# Side-chain replacements in a nanobody against FliE

The target was the bacterial flagellar hook-basal body complex protein FliE.

Target sequence: MEKPAVGNKVSEGMPKSFSAFLQDALNHVNDLHKQADAAAAELAAGKAIDLHQVVIASEKAGIATQLTLQVRNKVMEAYQEIMRMQV

Starting nanobody, numbered sequentially along the chain: DVQLQESGGGSVQAGGSLTLSCTASGLFVSFLITGWYRQAPGKERELIATIAGGSLTKYKDSVQGRFIITRDNTGDNTKSTVTLQMNRLKPEDTAVYYCNTKNLLTDERTWGQGTRVTVSS

Computed backbone of the complex, before any changes:
Amino acid sequence: MEKPAVGNKVSEGMPKSFSAFLQDALNHVNDLHKQADAAAAELAAGKAIDLHQVVIASEKAGIATQLTLQVRNKVMEAYQEIMRMQV
Amino acid sequence: DVQLQESGGGSVQAGGSLTLSCTASGLFVSFLITGWYRQAPGKERELIATIAGGSLTKYKDSVQGRFIITRDNTGDNTKSTVTLQMNRLKPEDTAVYYCNTKNLLTDERTWGQGTRVTVSS
Repeated sequence: MEKPAVGNKVSEGMPKSFSAFLQDALNHVNDLHKQADAAAAELAAGKAIDLHQVVIASEKAGIATQLTLQVRNKVMEAYQEIMRMQV
Repeated sequence: DVQLQESGGGSVQAGGSLTLSCTASGLFVSFLITGWYRQAPGKERELIATIAGGSLTKYKDSVQGRFIITRDNTGDNTKSTVTLQMNRLKPEDTAVYYCNTKNLLTDERTWGQGTRVTVSS
């Protein structure tokens, strides 16, 4: 099974604006995971946090996990839609 | 779901400038495609500018070089403000301007209420 390198063709033949958008979307997904980790750590440490915030952060992280494999497809879809627009 | 708030607009003399704003609130505002449409009296609504992400933009030829669409996301990506800077305005730019978002996660579109822009000769 080939894991390395070969699957990372996102930037080949794509304009820089697409790559920037993809990187922003991936950073957003990573930030949601970090938020969930931080909320759980604060709760575990007994900090005065709202349990509601932990639940919200968990839901965000769950959605982000579902999107991790689909982020490129979603960004590609947006790129194609904008390029197709009759402006 | 995504909620939109438009602001800006008004009356200006030809050659002047105006700025329209469209603020979207939601969980994943980075996955919104935002466009500005306009509808002049007696004409069909037309798309004039669109933005995805921070820099993926496209403009209608009639506004290219005069209008600038930008996006600024805040609140850990829960709020997105898209701005349309309209420069060197002409009387033919007179219309009601609408903000529209498409949510890539849900495929749902949301329209703003519309903002009147009047450009006098």

All structures and outcomes here were computed rather than measured, with each effect judged by comparing scores of predicted interfaces.

## F28V and Y59I

The nanobody's Phe28, in CDR1, lay against the target's His28, Leu32, Ile63 and Leu67, while CDR2's Tyr59 grazed target Val87. With F28V and Y59I, predicted binding was about unchanged, and the starting design remained the parent, the best design so far. Val28 reached only Ile63, and Ile59 brushed target Met85. The aromatic ring's wider reach was apparently dispensable in this combination.

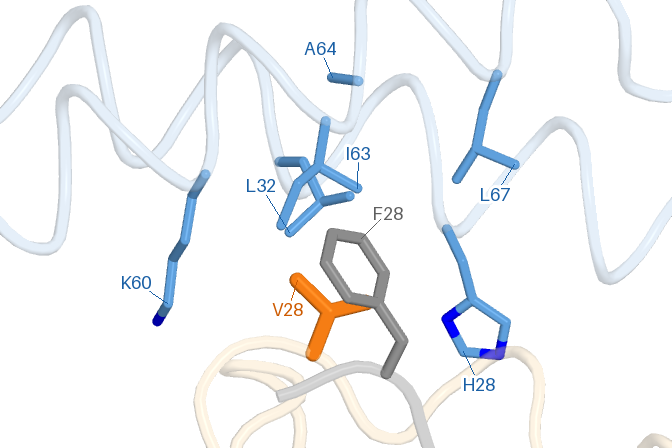
F28V near target His28, Leu32, Ile63 and Leu67, with the old side chain gray, the new one orange and target residues blue. Only one of the repeated predictions is pictured each time, with dashes for its possible hydrogen bonds; some don't hold up in repeat predictions, and the text doesn't count them.

## T50N, G53S and L105R

In CDR2, Thr50 rested on target Met85 and Gly53 skimmed target Phe21; in CDR3, Leu105 contacted target Leu67. The mutant carrying T50N, G53S and L105R was superior by the score and became the parent.

Asn50 now met target Ile82, and Ser53 settled against Phe21. Arg105 spanned target Ile63, Gln66 and Leu67 and hydrogen-bonded to Gln66 through the backbone. Arginine's long hydrocarbon stem may have covered more of this helix, though the replacements shared the credit.

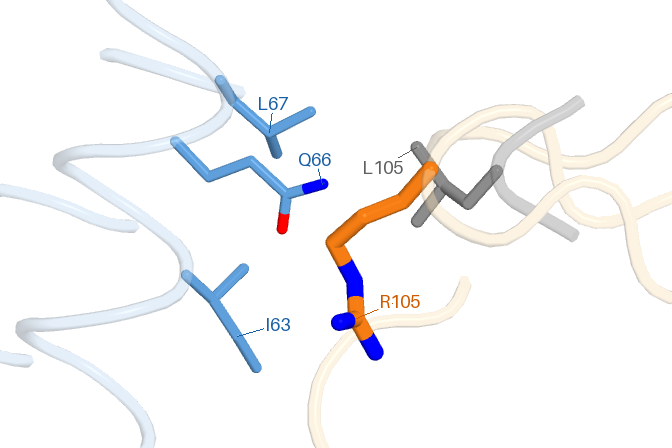
L105R beside target Ile63, Gln66 and Leu67.

## I51A, A52K and L104W

CDR2's Ile51 lightly touched target Ile82, and Ala52 sat against target Phe21 and Ile82. CDR3's Leu104 contacted target Ala78 and made a backbone hydrogen bond to target Lys74. I51A, A52K and L104W made predicted binding far weaker, and the parent was kept. No reliable pose emerged, so new contacts were unknown. Lysine may have intruded on a hydrophobic patch, or tryptophan may have been too bulky.

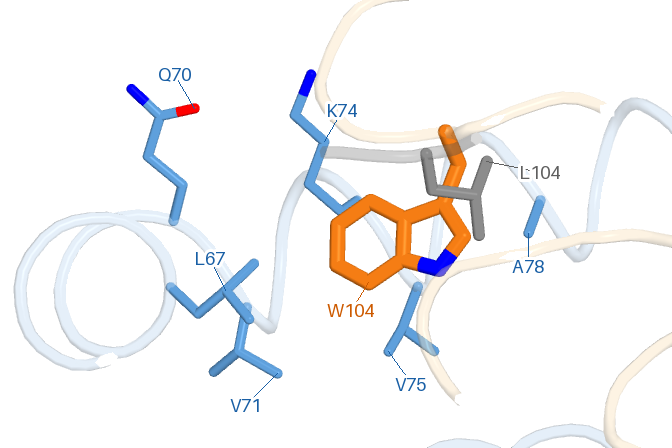
L104W overlaid on the parent's pose, near target Lys74, Val75 and Ala78.

## I33T and N50D

CDR1's Ile33 leaned on target Ala78 and Glu81, and the nanobody's Asn50 on target Ile82. Under I33T and N50D, the modelled interface deteriorated sharply, leaving no dependable placement, so neither was retained. Threonine offered less hydrophobic surface, and aspartate may have been costly to bury near the acidic Glu81.

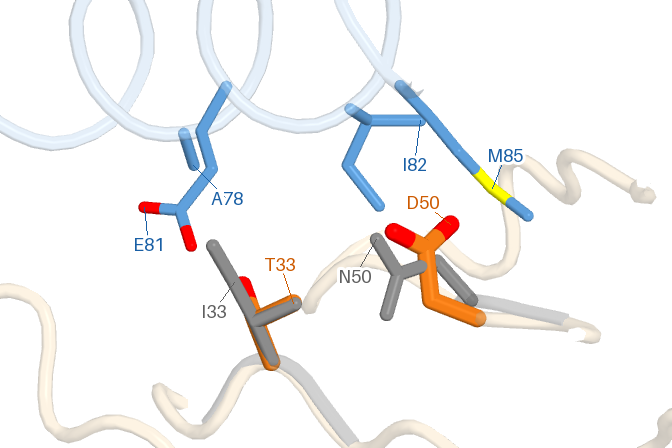
I33T and N50D on the parent's pose, with target Ala78, Glu81, Ile82 and Met85.

## D107F and R109A

In CDR3, Asp107 sat near the similarly charged target Glu77, and Arg109 formed a salt bridge with target Glu81. D107F with R109A was far inferior by the score, and the parent stood. The binding mode became uncertain. Losing the salt bridge, or placing phenylalanine beside a charged surface, could have outweighed any relief from repulsion.

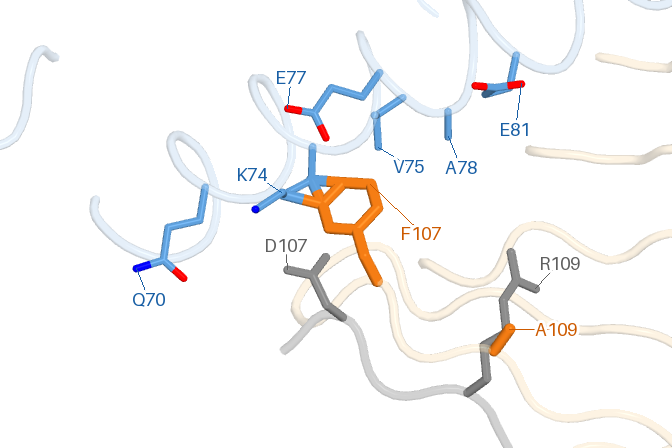
D107F and R109A near target Lys74, Glu77 and Glu81.

## F28K, S53T and R105K

The nanobody's Phe28 covered the target patch around Leu32, Ile63 and Leu67, its Ser53 met Phe21, and its Arg105 lay across Ile63, Gln66 and Leu67. F28K, S53T and R105K were expected to hurt greatly and were dropped. The complex could not be modelled with confidence. Lysine's charge on the hydrophobic patch was a plausible cause, although threonine's branching or the loss of arginine could also have mattered.

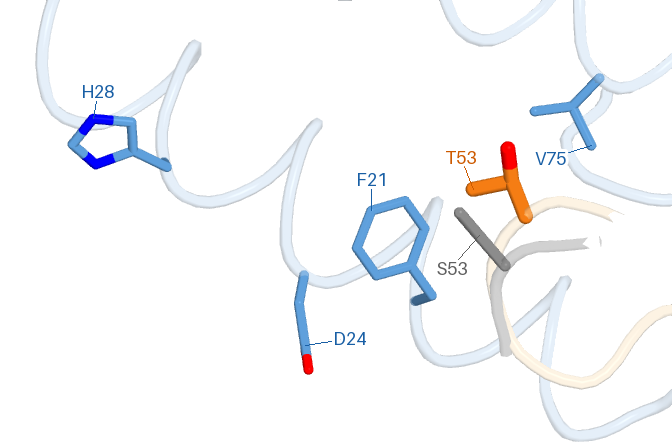
S53T beside target Phe21, Asp24 and His28.

## G54T and D107F

CDR2's Gly54 made a backbone hydrogen bond to target Asp24, and the nanobody's Asp107 lay near target Glu77. Predicted binding was much weaker with G54T and D107F, so the parent stayed. Again the pose was unresolved. Both mutants containing D107F had fared badly, which cast suspicion on it, though branched threonine might also have strained the CDR2 turn.

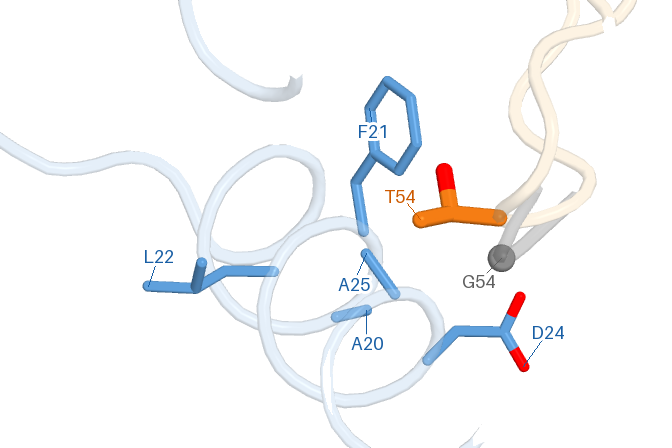
G54T superimposed on the parent's pose, near target Phe21, Asp24 and Ala25.

## Y59F and K102R

The nanobody's Tyr59 brushed target Met85 and Val87, while CDR3's Lys102 formed a salt bridge with target Glu81. The modelled interface improved with Y59F and K102R, giving a new parent.

Phe59 stayed peripheral, but Arg102 bridged both Glu77 and Glu81 of the target, despite nearing its positive Arg84. The nanobody's Asn50 also gained contact with Met85, and its Asp61 a backbone hydrogen bond with Val87. Arginine's broad guanidinium group probably suited the paired glutamates, although K102R was not tested alone.

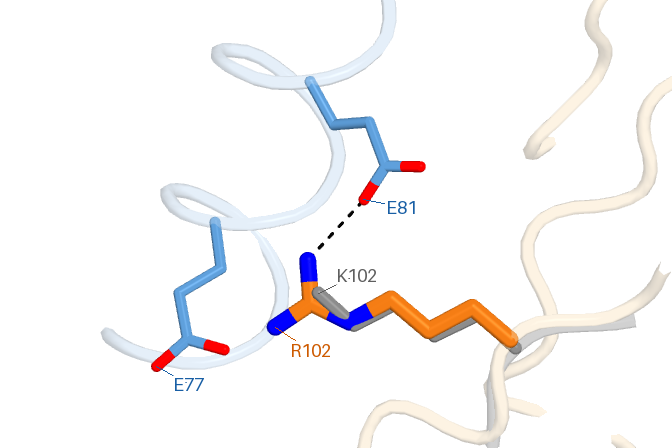
K102R with target Glu77 and Glu81.

## S53Y and T57N

Within CDR2, Ser53 rested on target Phe21, and Thr57 made slight contact with target Ile82. S53Y and T57N gave a mutant far inferior by the score, which was discarded. It had no trustworthy pose; tyrosine may have needed more room than Phe21 left.

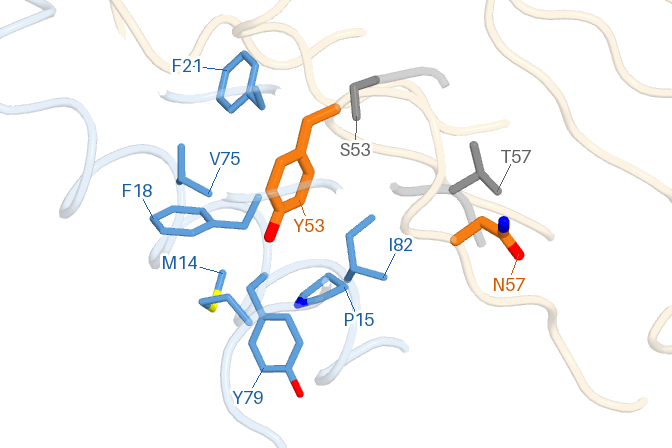
S53Y and T57N near target Phe21, Tyr79 and Ile82.

## L27M and I33R

In CDR1, Leu27 contacted target Glu59, and Ile33 contacted target Ala78 and Glu81. After L27M and I33R, predicted binding was far weaker, and the parent was retained. The nanobody's position was left in doubt. Both threonine and arginine at 33 had now accompanied large losses, suggesting a preference for hydrophobic packing there, even beside a glutamate.

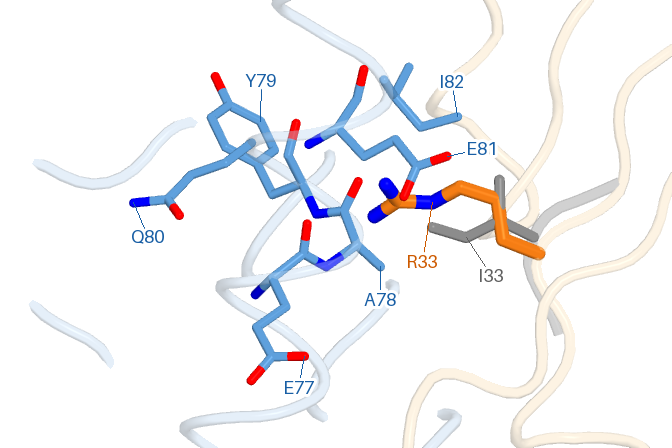
I33R on the parent's pose, near target Ala78, Glu81 and Ile82.

## L27R and S53R

The nanobody's Leu27 adjoined target Glu59, and its Ser53 target Phe21. L27R and S53R caused the modelled interface to deteriorate severely, and neither was kept. Without a settled pose, no pairing of Arg27 with Glu59 could be established. Arg53 may have crowded Phe21, as suspected for tyrosine.

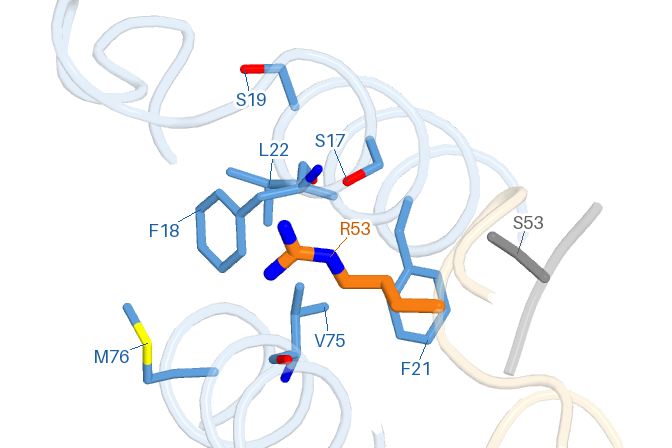
S53R overlaid on the parent's pose, near target Phe18, Phe21 and Val75.

## L27K, F28L and F31Y

Along CDR1, Leu27 touched target Glu59, Phe28 covered target His28, Leu32, Ile63 and Leu67, and Phe31 nestled among target Ala25, Leu67, Val71 and Lys74. The combination of L27K, F28L and F31Y was expected to hurt substantially and was set aside. No convincing complex formed. Since the smaller Val28 had been tolerated, a buried Tyr31 hydroxyl or the charge at 27 seemed likelier causes than Leu28.

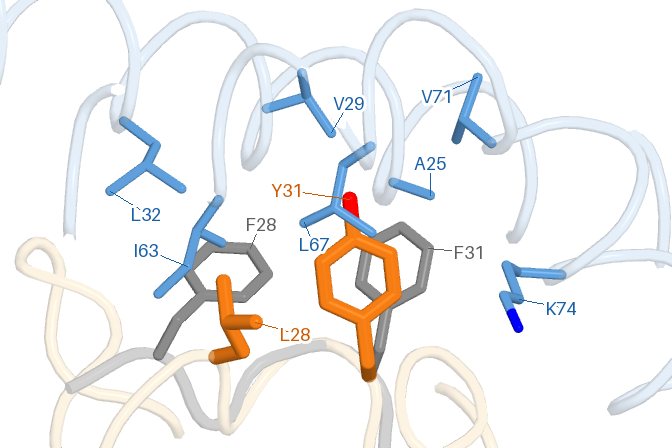
F31Y and F28L on the parent's pose, among target Ala25, Leu32, Leu67 and Val71.

## S53G and R105L

The nanobody's Ser53 lay on target Phe21, and its Arg105 along target Ile63, Gln66 and Leu67. S53G and R105L, which restored the starting residues, were inferior by the score, so the parent continued.

Gly53 only skimmed Phe21, and Leu105 kept Leu67 alone. The nanobody's Leu27, Phe28 and Phe31 also lost contacts, although its Ser30 and Leu56 gained some. Ser53, Arg105 or both therefore appeared useful, probably by covering more target surface.

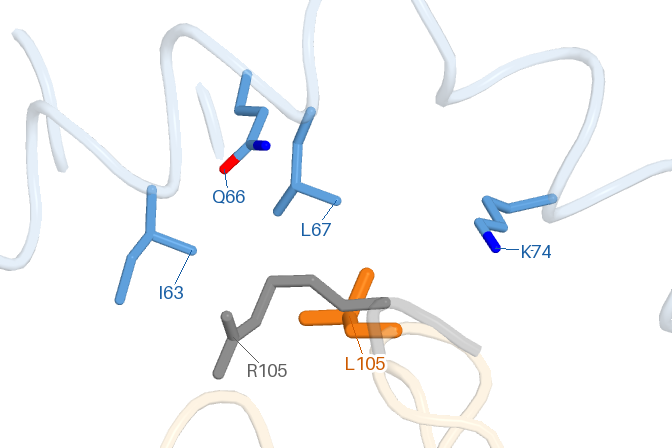
R105L beside target Ile63, Gln66 and Leu67.

## S53A and S55A

CDR2's Ser53 contacted target Phe21, while Ser55 grazed target Ser17, Ala20 and Phe21. With S53A and S55A, predicted binding became much weaker, and the mutant was rejected. Its pose was indeterminate. The old contacts did not explain so large a loss, especially as glycine at 53 had still allowed a defined complex.

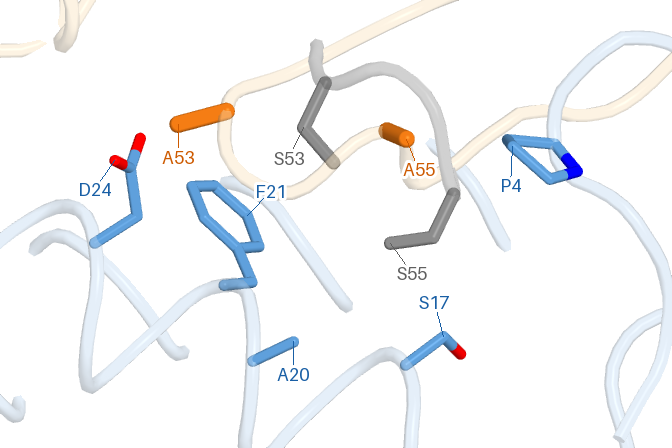
S53A and S55A near target Ser17, Ala20 and Phe21.

## F59V and L104H

The nanobody's Phe59 brushed target Met85 and Val87. Its Leu104 lay against target Lys74 and Ala78, with a backbone hydrogen bond to Lys74. The modelled interface deteriorated greatly under F59V and L104H, leaving the parent in place. No pose could be trusted. Isoleucine had been tolerated at 59, so histidine was the likelier cause, perhaps fitting leucine's site as poorly as tryptophan may have.

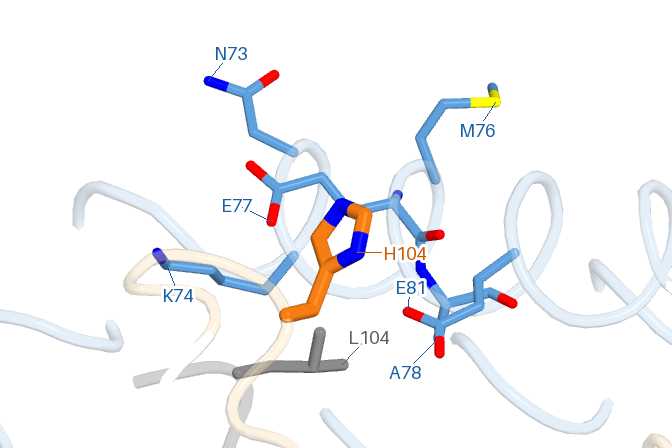
L104H superimposed on the parent's pose, near target Lys74, Glu77 and Ala78.

## S30Y and G54R

CDR1's Ser30 touched target His28, while the nanobody's Gly54 by now had no consistent target contact. S30Y and G54R were expected to help, and both were carried forward.

Tyr30 stretched along target Phe21, Asp24, Ala25 and His28, hydrogen-bonding to Asp24 and the backbone of Ala25. Arg54 made no lasting contact. The nanobody's Lys60 gained a hydrogen bond to the target's Gln86 backbone, while its Phe28 lost contact with His28. Tyrosine's ring and hydroxyl probably suited this partly polar helix face, though its effect was not isolated.

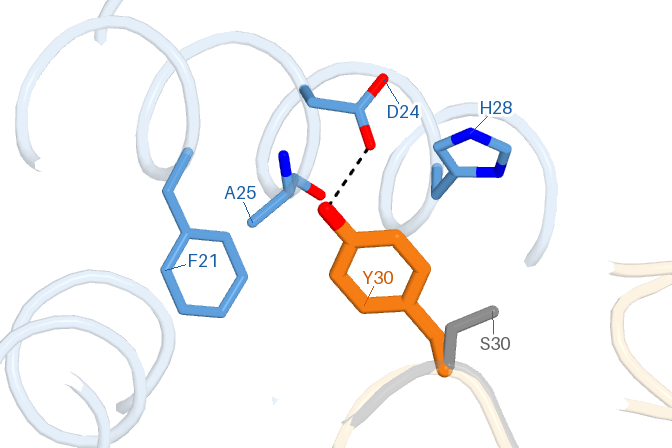
S30Y beside target Phe21, Asp24, Ala25 and His28.

## The resulting design

The best design combined S30Y, T50N, G53S, G54R, Y59F, K102R and L105R. It was far superior to the start by the score, with a moderately confident predicted interface.

Its sequence: DVQLQESGGGSVQAGGSLTLSCTASGLFVYFLITGWYRQAPGKERELIANIASRSLTKFKDSVQGRFIITRDNTGDNTKSTVTLQMNRLKPEDTAVYYCNTRNLRTDERTWGQGTRVTVSS

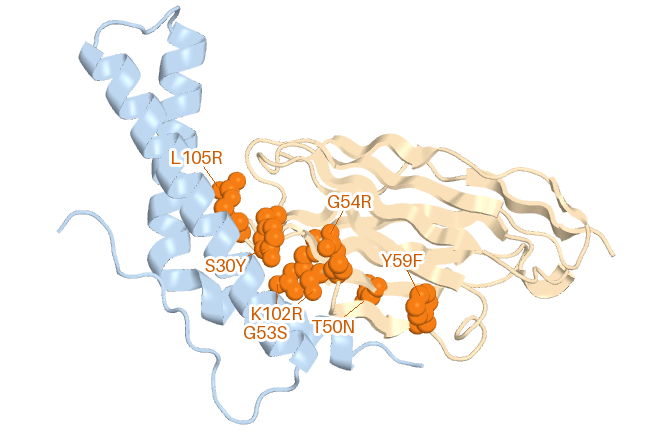
The whole complex, with the target pale blue, the nanobody pale orange and the side chains that differ from the start as orange spheres.

## What FliE wants from a binder

The predictions favored hydrophobic coverage of the target's helices: the nanobody's Phe28 and Phe31 around target Leu32, Leu67 and Val71, its Ile33 and Leu104 on target Ala78, and its Ala52 and Leu56 against target Phe21 and Ile82. Position 28 also tolerated valine.

Side chains combining reach with polar groups were favored nearby. These were the nanobody's Tyr30 along target Asp24 and Ala25, Arg105 across target Ile63 to Leu67, and Arg102 and Arg109 at the acidic patch of target Glu77 and Glu81. Small, neutral Asn50 and Ser53 suited CDR2, while the nanobody's Lys58, Lys60 and Asp61 held the backbone at the target's C-terminal end.

The predictions disfavored mutants with bulk at nanobody positions 52 or 53, polar residues at 33, aromatic rings at 104 or 107, positive charge at 27 or 28, or tyrosine at 31. Each came with other replacements, so these cautions remained inferences.